# Shaping a minibinder against a GNAT family N-acetyltransferase

The target, a GNAT family N-acetyltransferase from Microbacteriaceae: MQAKSWGELTTDELYSFVKLRTDVFFVEQKVDEEELDNRDQEPGTRHYWITDATGCAAYIRVLVNDQPEHLDARHIIGRVVVRADRRGEGLAQLLLAQALIDFAGHAMVLHAQVYVAPLYAKFGFVEFGEPFDEATIMHIGMYRQADS

The starting binder, 64 residues long: KKEIRELLKFFKKGRRSFQEFVYDLWKKKKKNGYGFSDEIVDLTGEIDDAFIDIIKWLRKELKK

Here is the predicted structure of the unmutated complex.
Amino acid sequence: MQAKSWGELTTDELYSFVKLRTDVFFVEQKVDEEELDNRDQEPGTRHYWITDATGCAAYIRVLVNDQPEHLDARHIIGRVVVRADRRGEGLAQLLLAQALIDFAGHAMVLHAQVYVAPLYAKFGFVEFGEPFDEATIMHIGMYRQADS
Amino acid sequence: KKEIRELLKFFKKGRRSFQEFVYDLWKKKKKNGYGFSDEIVDLTGEIDDAFIDIIKWLRKELKK
Repeated sequence: MQAKSWGELTTDELYSFVKLRTDVFFVEQKVDEEELDNRDQEPGTRHYWITDATGCAAYIRVLVNDQPEHLDARHIIGRVVVRADRRGEGLAQLLLAQALIDFAGHAMVLHAQVYVAPLYAKFGFVEFGEPFDEATIMHIGMYRQADS
Repeated sequence: KKEIRELLKFFKKGRRSFQEFVYDLWKKKKKNGYGFSDEIVDLTGEIDDAFIDIIKWLRKELKK
């Protein structure tokens, strides 16, 4: 498993996880929103991924905002993706667990597809707000307080 | 070809309905102090993956 900021990435590493993100979100899921949002290169952004013999198998991103999105949470988990042939192996859960260790002192938020909310709840995330449509799929905001 | 488009529409709508059903079921169990077991989380994920695969297959058939 790899965890790097923008300045630590090689071009091969960057291409590898961007390929996975676009393959899943654009090609497979037909999401019509901006995948490259100019936040991958922010100095506070952390990229987490797992590689195998064929390339990037799983990825998540942690952003940091100047202002909290909900309560005290300035850190946002997003771009949670697993390559189709590697799903069902707990790879996303491994990446999530590592990010929660690295950011233990910080509250976090994410926007969960509603059917995934039960998984995030096992990691201590709690729903907030009302469900909303994002890319034609229902989502819910979820918040996890900082570890004490 | 038209039939394949109708099947595609059906399974896309079915996937959304399945996702919302899972969420509603979980909220009901959570209200009573229970969550989903790891087995149910895994199973619901596998079912959503199956919807994705069916939709991908139908899209491939439309390109023939």

The site centres on a target helix bearing Val114, Tyr115, Ala117, Pro118, Leu119, Ala121 and Lys122. Nearby lie the target's Gln113 and Glu127, a stretch from Asp133 to Ile140, and a patch around Glu28. The binder meets this surface with two helices and their connecting loop.

All structures here are models, and each gain, loss or tie in binding is calculated, not measured. Every candidate is built on and compared with the baseline, the best design so far. Mutated residues always belong to the binder, and their contact partners to the target.

## The two helices and their connecting loop

The first candidate is Tyr23→Ile/Phe36→Tyr. Tyr23, in the first helix, lies against Val114, Ala117, Glu127 and Ile140 and hydrogen-bonds to Glu127. Phe36, in the loop, covers Pro118 while its backbone bonds to Lys122. Computed binding drops steeply, and no reliable complex emerges. Isoleucine lacks tyrosine's reach and hydroxyl, a plausible cause, though Tyr36 may contribute.

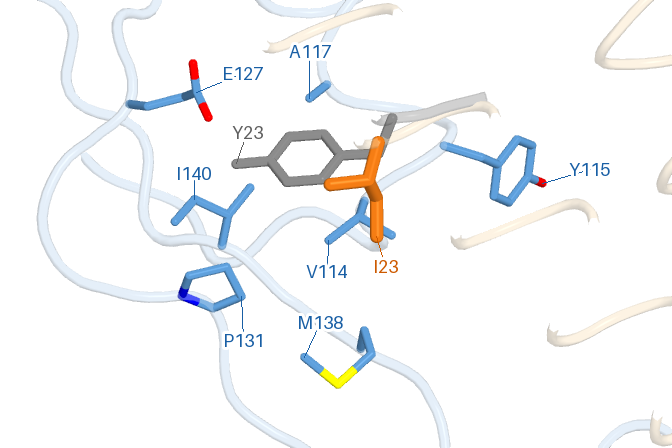
Tyr23→Ile, overlaid on the earlier pose near the target's Val114, Ala117 and Glu127, with the old side chain gray, the new one orange and target residues blue. Throughout, dashed lines are the polar contacts of just the one model drawn; the text follows the consensus of the predictions, so the two can differ.

Arg16→Trp/Gln19→Ser alters an arginine that pairs with Asp133, bonds to the Thr136 backbone and touches Met138, plus a glutamine resting on Tyr115. The candidate scores far below the baseline and has no dependable pose. Tryptophan may be too bulky, or serine too short.

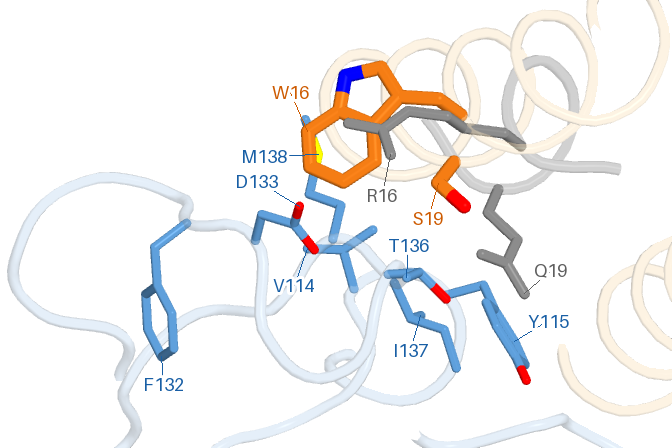
Arg16→Trp/Gln19→Ser with the target's Tyr115, Asp133 and Met138.

In Lys30→Tyr/Ile52→Asp, the original lysine forms a salt bridge with Glu127 and the isoleucine leans on Glu28. Computed binding goes down sharply, leaving the binder's placement uncertain. Removing a favorable charge pair and putting an acid beside a glutamate could both be costly.

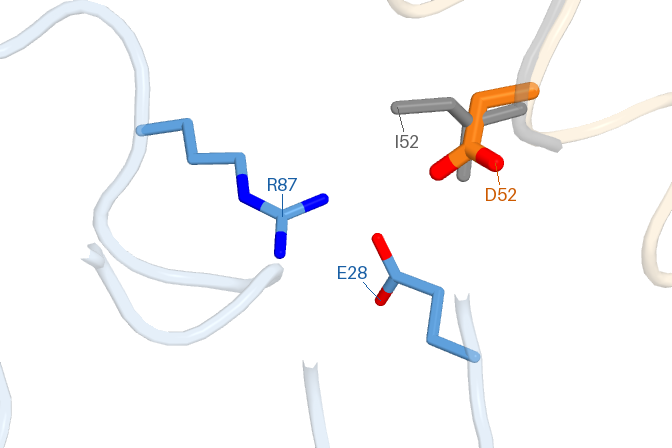
Ile52→Asp, overlaid on the earlier pose, with the target's Glu28 and Arg87.

Gly35→Asp/Val41→Ile changes a loop glycine with no stable partner and a second-helix valine touching Leu119. Computed binding goes up, and both mutations enter the baseline. Asp35 forms a salt bridge with Lys122, while the slightly larger Ile41 reaches Pro118 and Lys122 as well as Leu119. Added charge pairing and a snugger fit probably outweigh the loss of the bridge from binder Lys56 to target Glu28, though their shares cannot be separated.

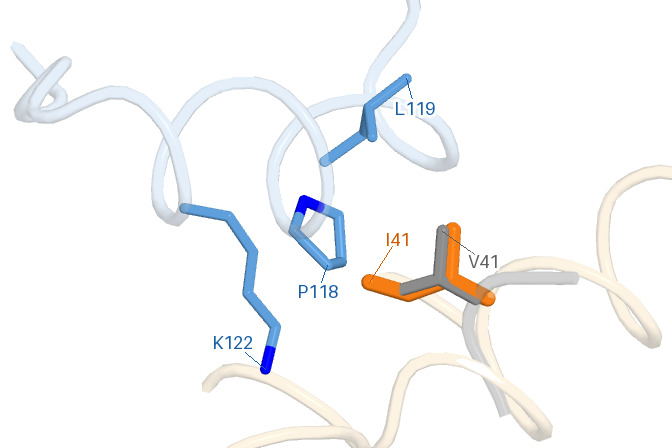
Val41→Ile with the target's Pro118, Leu119 and Lys122.

## Along the first helix and beyond

Gln19→Asn/Ile40→Thr shortens a glutamine that now bonds to Gln113 and rests on Tyr115, and replaces an isoleucine with no lasting contact. The candidate scores level with the baseline and is not adopted. Asn19 keeps both interactions and adds Ile137, and Thr40 stays unengaged. Binder Asp48 shifts its hydrogen bond from Tyr115 to Gln113. The shorter amide apparently does the same job.

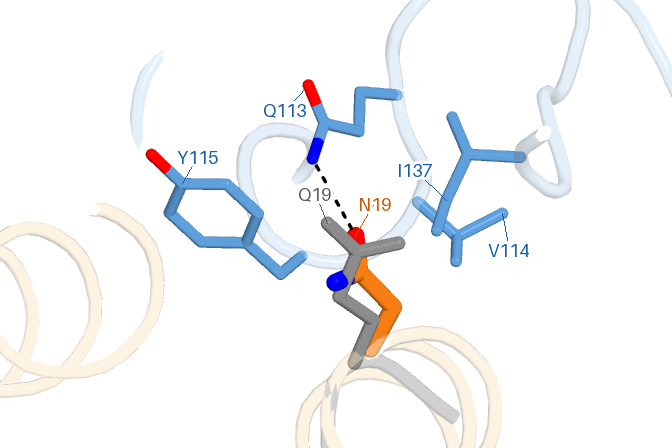
Gln19→Asn with the target's Gln113, Tyr115 and Ile137.

Arg16→Leu/Asp38→Tyr removes the arginine's links to Asp133, Thr136 and Met138, along with an aspartate that now only grazes Lys122. Computed binding holds steady, so the baseline stands. Leu16 settles against Ile137 and Tyr38 against Lys122. Either the new packing compensates or the Asp133 salt bridge is worth little.

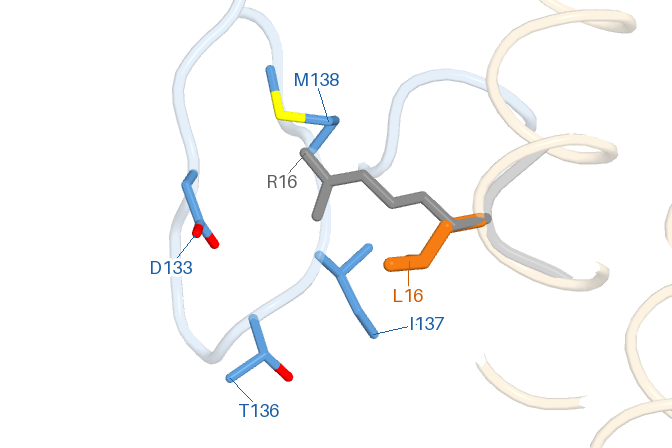
Arg16→Leu with the target's Asp133, Thr136, Ile137 and Met138.

Val22→Met/Tyr23→Ile changes the valine beside Tyr115 and the tyrosine spanning Val114, Ala117, Glu127 and Ile140. The result falls far below the baseline, with no trustworthy binding mode. Ile23 has now fared badly with different partners, which casts suspicion on the missing ring.

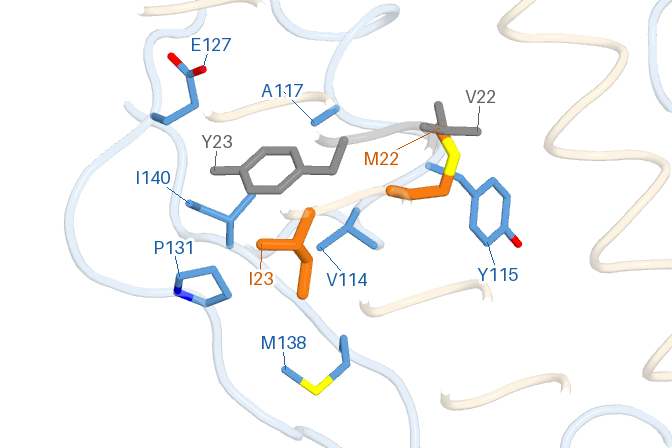
Val22→Met/Tyr23→Ile with the target's Val114, Tyr115, Ala117 and Glu127.

Gln19→Asn/Tyr23→Val pairs a change at the Gln113 and Tyr115 contact with a smaller substitute for that same tyrosine. Computed binding plunges, and the model cannot place the binder reliably. Since Asn19 was tolerated earlier, Val23 is the likely cause, being too short to cover the tyrosine's patch.

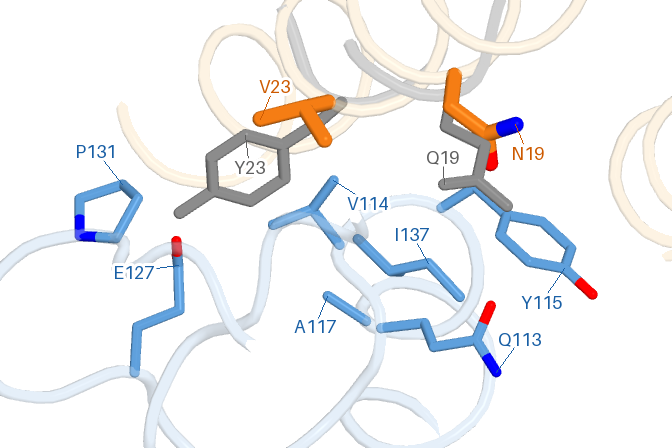
Gln19→Asn/Tyr23→Val, overlaid on the earlier pose, with the target's Gln113, Tyr115 and Glu127.

Tyr23→Phe/Lys30→Phe takes away the hydroxyl and the positive charge that both engage Glu127. This candidate scores below the baseline, though less severely than those with Ile23 or Val23. Phe23 retains the tyrosine's packing without its hydrogen bond, Phe30 finds no partner, and binder Trp26 loses touch with Glu127. The ring seems to preserve the fit, while Glu127 appears to prefer polar partners.

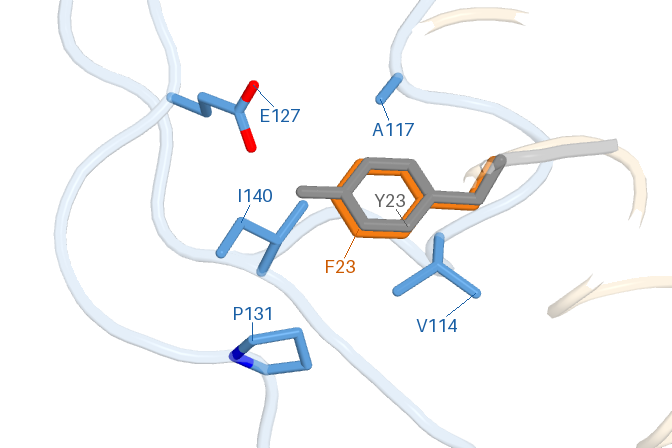
Tyr23→Phe with the target's Val114, Ala117, Glu127 and Ile140.

Arg15→Ile/Arg59→Lys acts at opposite ends of the interface. Arg15 skims Gln113 and Ile137, while Arg59 bonds to the Glu28 backbone and lies against the target's Lys30. Computed binding goes down a long way. Ile15 only brushes Ile137, Lys59 holds nothing, and binder Gln19 and Val22 slip off Tyr115. Lysine may be unable to reproduce arginine's anchoring bond, allowing the binder to shift, but Ile15 could also be responsible.

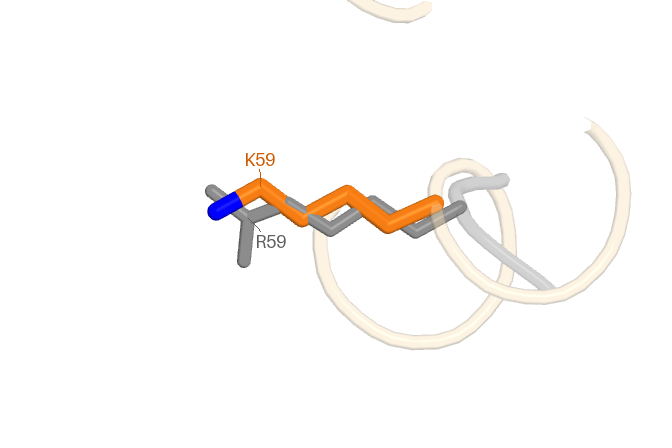
Arg59→Lys, with the old binder overlaid on the new pose and no target residue near enough to draw.

## Around the target's Pro118 and Tyr115

Phe36→Met/Ile41→Trp replaces the ring over Pro118 and the isoleucine fitted against Pro118, Leu119 and Lys122. It scores far below the baseline and yields no credible complex. Tryptophan may overfill the space, and methionine offers proline no flat face.

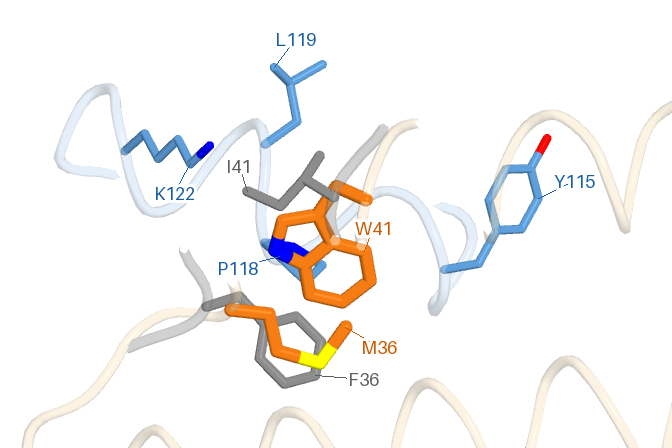
Phe36→Met/Ile41→Trp with the target's Pro118, Leu119 and Lys122.

Phe36→Leu/Ile41→Phe changes the same Pro118 neighbours, moving the aromatic ring from loop to helix. Computed binding falls heavily. Leu36 still touches Pro118 but loses the backbone bond to Lys122, and Phe41 contacts Val116, Pro118 and Leu119 while giving up Lys122. Both remain hydrophobic, so shape seems to matter here.

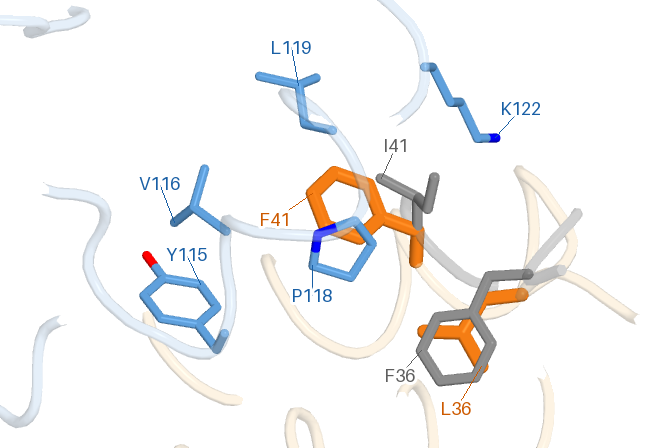
Phe36→Leu/Ile41→Phe with the target's Val116, Pro118, Leu119 and Lys122.

With Arg16→Lys/Ile41→Lys, lysines replace the partner of Asp133 and the residue nestled against Leu119. The candidate lands far below the baseline, its pose unresolved. Lys16 conserves charge, so the likelier problem is Lys41, which brings a positive charge to a hydrophobic patch beside Lys122.

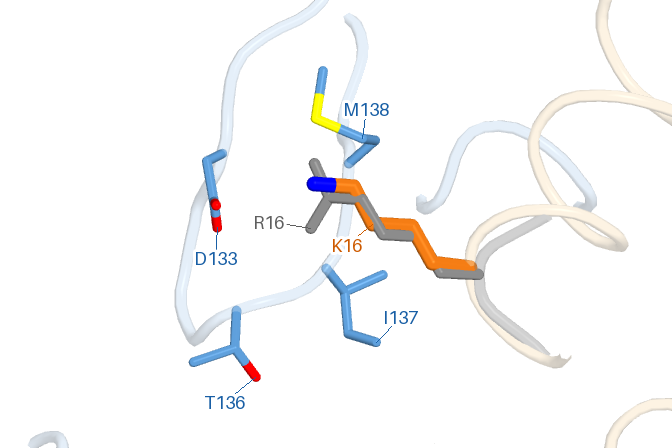
Arg16→Lys with the target's Asp133, Thr136 and Met138.

Gln19→Val/Lys63→Arg changes the amide bonded to Gln113 and a lysine lying near the like charge of the target's Lys30. Computed binding goes down markedly. Val19 touches Tyr115 and Ile137, Arg63 has no stable contact, and binder Arg16 leaves Met138. Valine's side chain cannot hydrogen-bond, which may explain why this candidate fares worse than the one with Asn19 and Thr40.

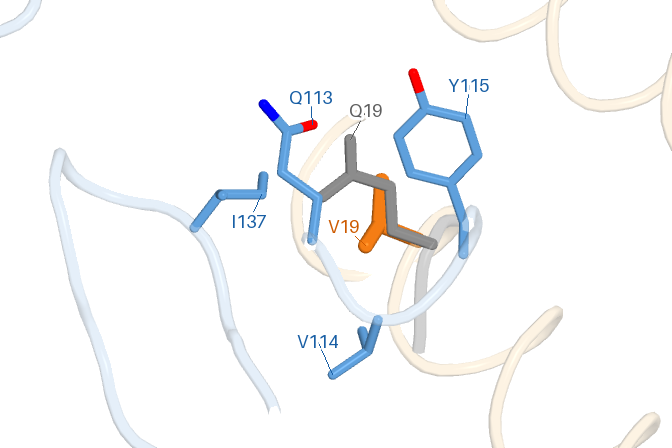
Gln19→Val with the target's Gln113, Tyr115 and Ile137.

Thr44→Tyr/Gly45→Pro alters two second-helix residues in glancing contact with Tyr115. The candidate scores far below the baseline, without a convincing pose. Proline lacks the backbone NH a helix needs and may distort it, while tyrosine could crowd Tyr115.

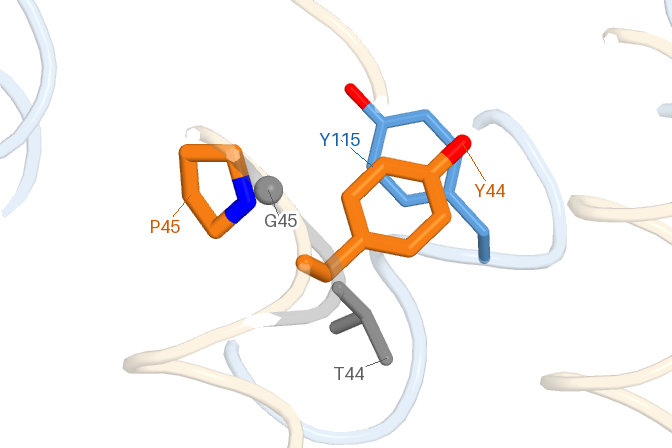
Thr44→Tyr/Gly45→Pro, overlaid on the earlier pose, with the target's Tyr115.

Val22→Leu/Asp49→Ser enlarges a residue against Tyr115 and neutralizes one at the fringe of Arg87. There is a large drop in computed binding. Both replacements keep their predecessors' contacts, although binder Arg16 loses Met138. These small differences do not explain the result.

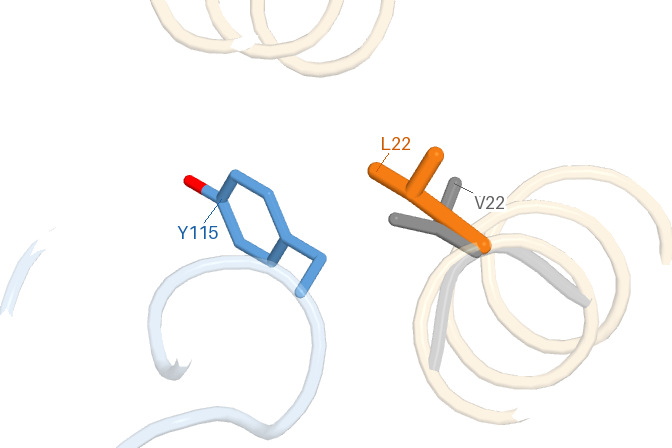
Val22→Leu with the target's Tyr115.

Phe36→Ser/Lys63→Arg removes the ring on Pro118 and retains a positive charge near the target's Lys30. Computed binding declines steeply. Ser36 loses its hold, binder Ser37 and Ile40 move onto Pro118, and Ile41 lets go of Lys122. The loop appears to rearrange without its ring, though Arg63, present in another poor candidate, cannot be cleared.

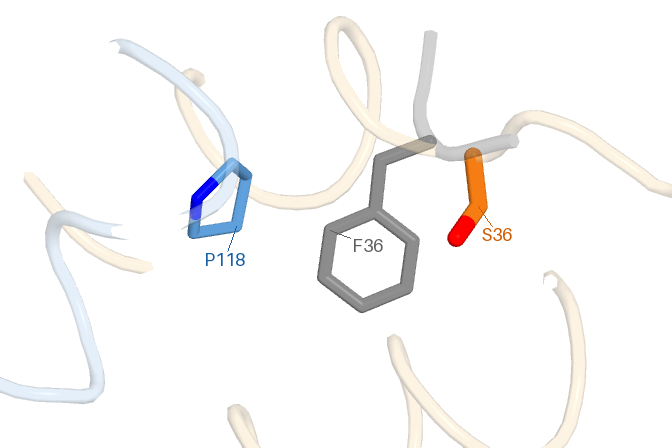
Phe36→Ser with the target's Pro118.

## Near the target's Gln113 and Ile137

Arg15→Lys/Arg16→Lys replaces the arginine skimming Gln113 and Ile137 and the one engaging Asp133, Thr136 and Met138. Computed binding is essentially unchanged, and the baseline is retained. Lys15 makes no lasting contact, and Lys16 keeps only the Asp133 bridge. Neither arginine seems essential, which strengthens the earlier case against Lys41.

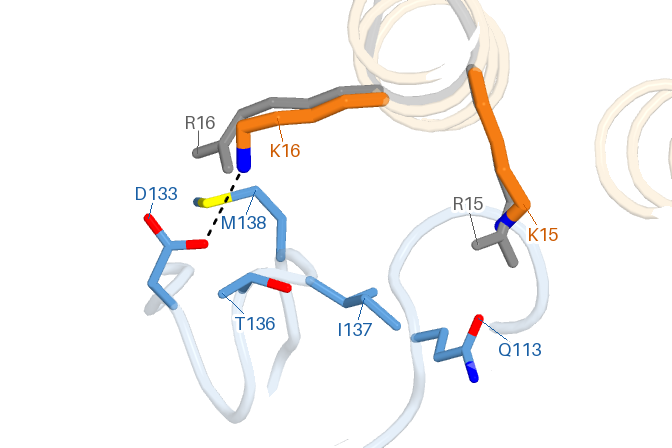
Arg15→Lys/Arg16→Lys with the target's Gln113, Asp133 and Ile137.

Gln19→Asn/Asp48→Tyr changes two residues flanking Tyr115, the glutamine bonded to Gln113 and the aspartate bonded to Tyr115 itself. The candidate scores above the baseline, and both mutations are kept. Asn19, still against Tyr115, now bonds to the backbones of Val114, Tyr115 and Met138. Tyr48 lies against Tyr115 and bonds to Gln113. Elsewhere, binder Arg16 trades Asp133 and Met138 for Ile137, and Lys56 regains Glu28. Asn19 brought no gain alongside Thr40, so Tyr48 or the combination is probably responsible, perhaps because the tyrosine takes over Gln113 and frees the amide to meet the backbone.

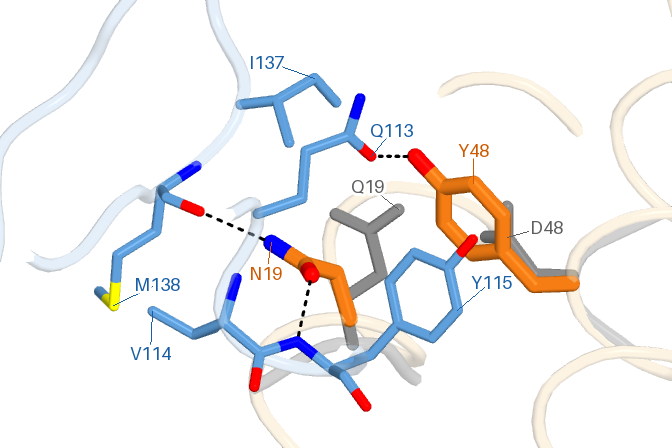
Gln19→Asn/Asp48→Tyr with the target's Gln113, Val114, Tyr115 and Met138.

## What the target wants from a binder

The best design carries Gln19→Asn/Gly35→Asp/Val41→Ile/Asp48→Tyr. Its computed binding is far above that of the starting design, and its interface is modelled with confidence.

Its sequence: KKEIRELLKFFKKGRRSFNEFVYDLWKKKKKNGYDFSDEIIDLTGEIYDAFIDIIKWLRKELKK

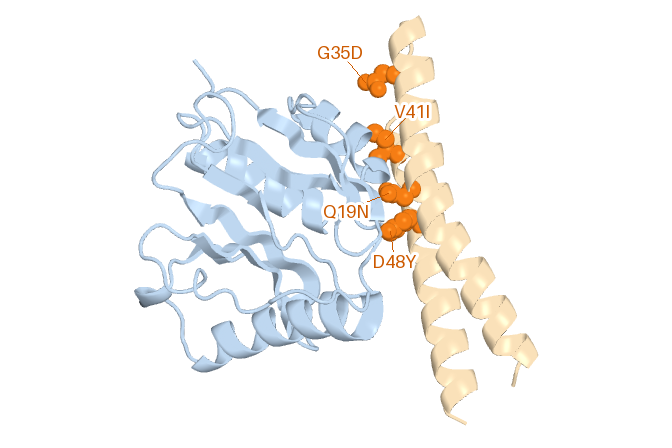
The final complex, with the target pale blue, the binder pale orange and side chains that differ from the start as orange spheres.

The predictions favor close-fitting side chains along the target's central helix. On the binder, that means an aromatic ring at 23, preferably tyrosine bonded to Glu127, phenylalanine at 36 over Pro118, and a medium-sized branched hydrophobe at 41 against Leu119. Trp26, never varied, covers Ala117, Pro118 and Ala121. Around the target's Tyr115, the preferred set is Asn19, Val22 and Tyr48, combining packing with hydrogen bonds.

At the rim, the models favor complementary partners: binder Lys27 and Lys30 for target Glu127, Asp35 for Lys122, and Lys56 and Arg59 for the side chain and backbone of Glu28. Binder positions 15, 16, 38 and 40 accept some substitution.

They disfavor losing the ring at 23 or 36, bulk or positive charge at 41, losing the amide at 19, an acid facing Glu28, and proline inside the second helix. Because every candidate carries paired mutations, each of these preferences remains an inference.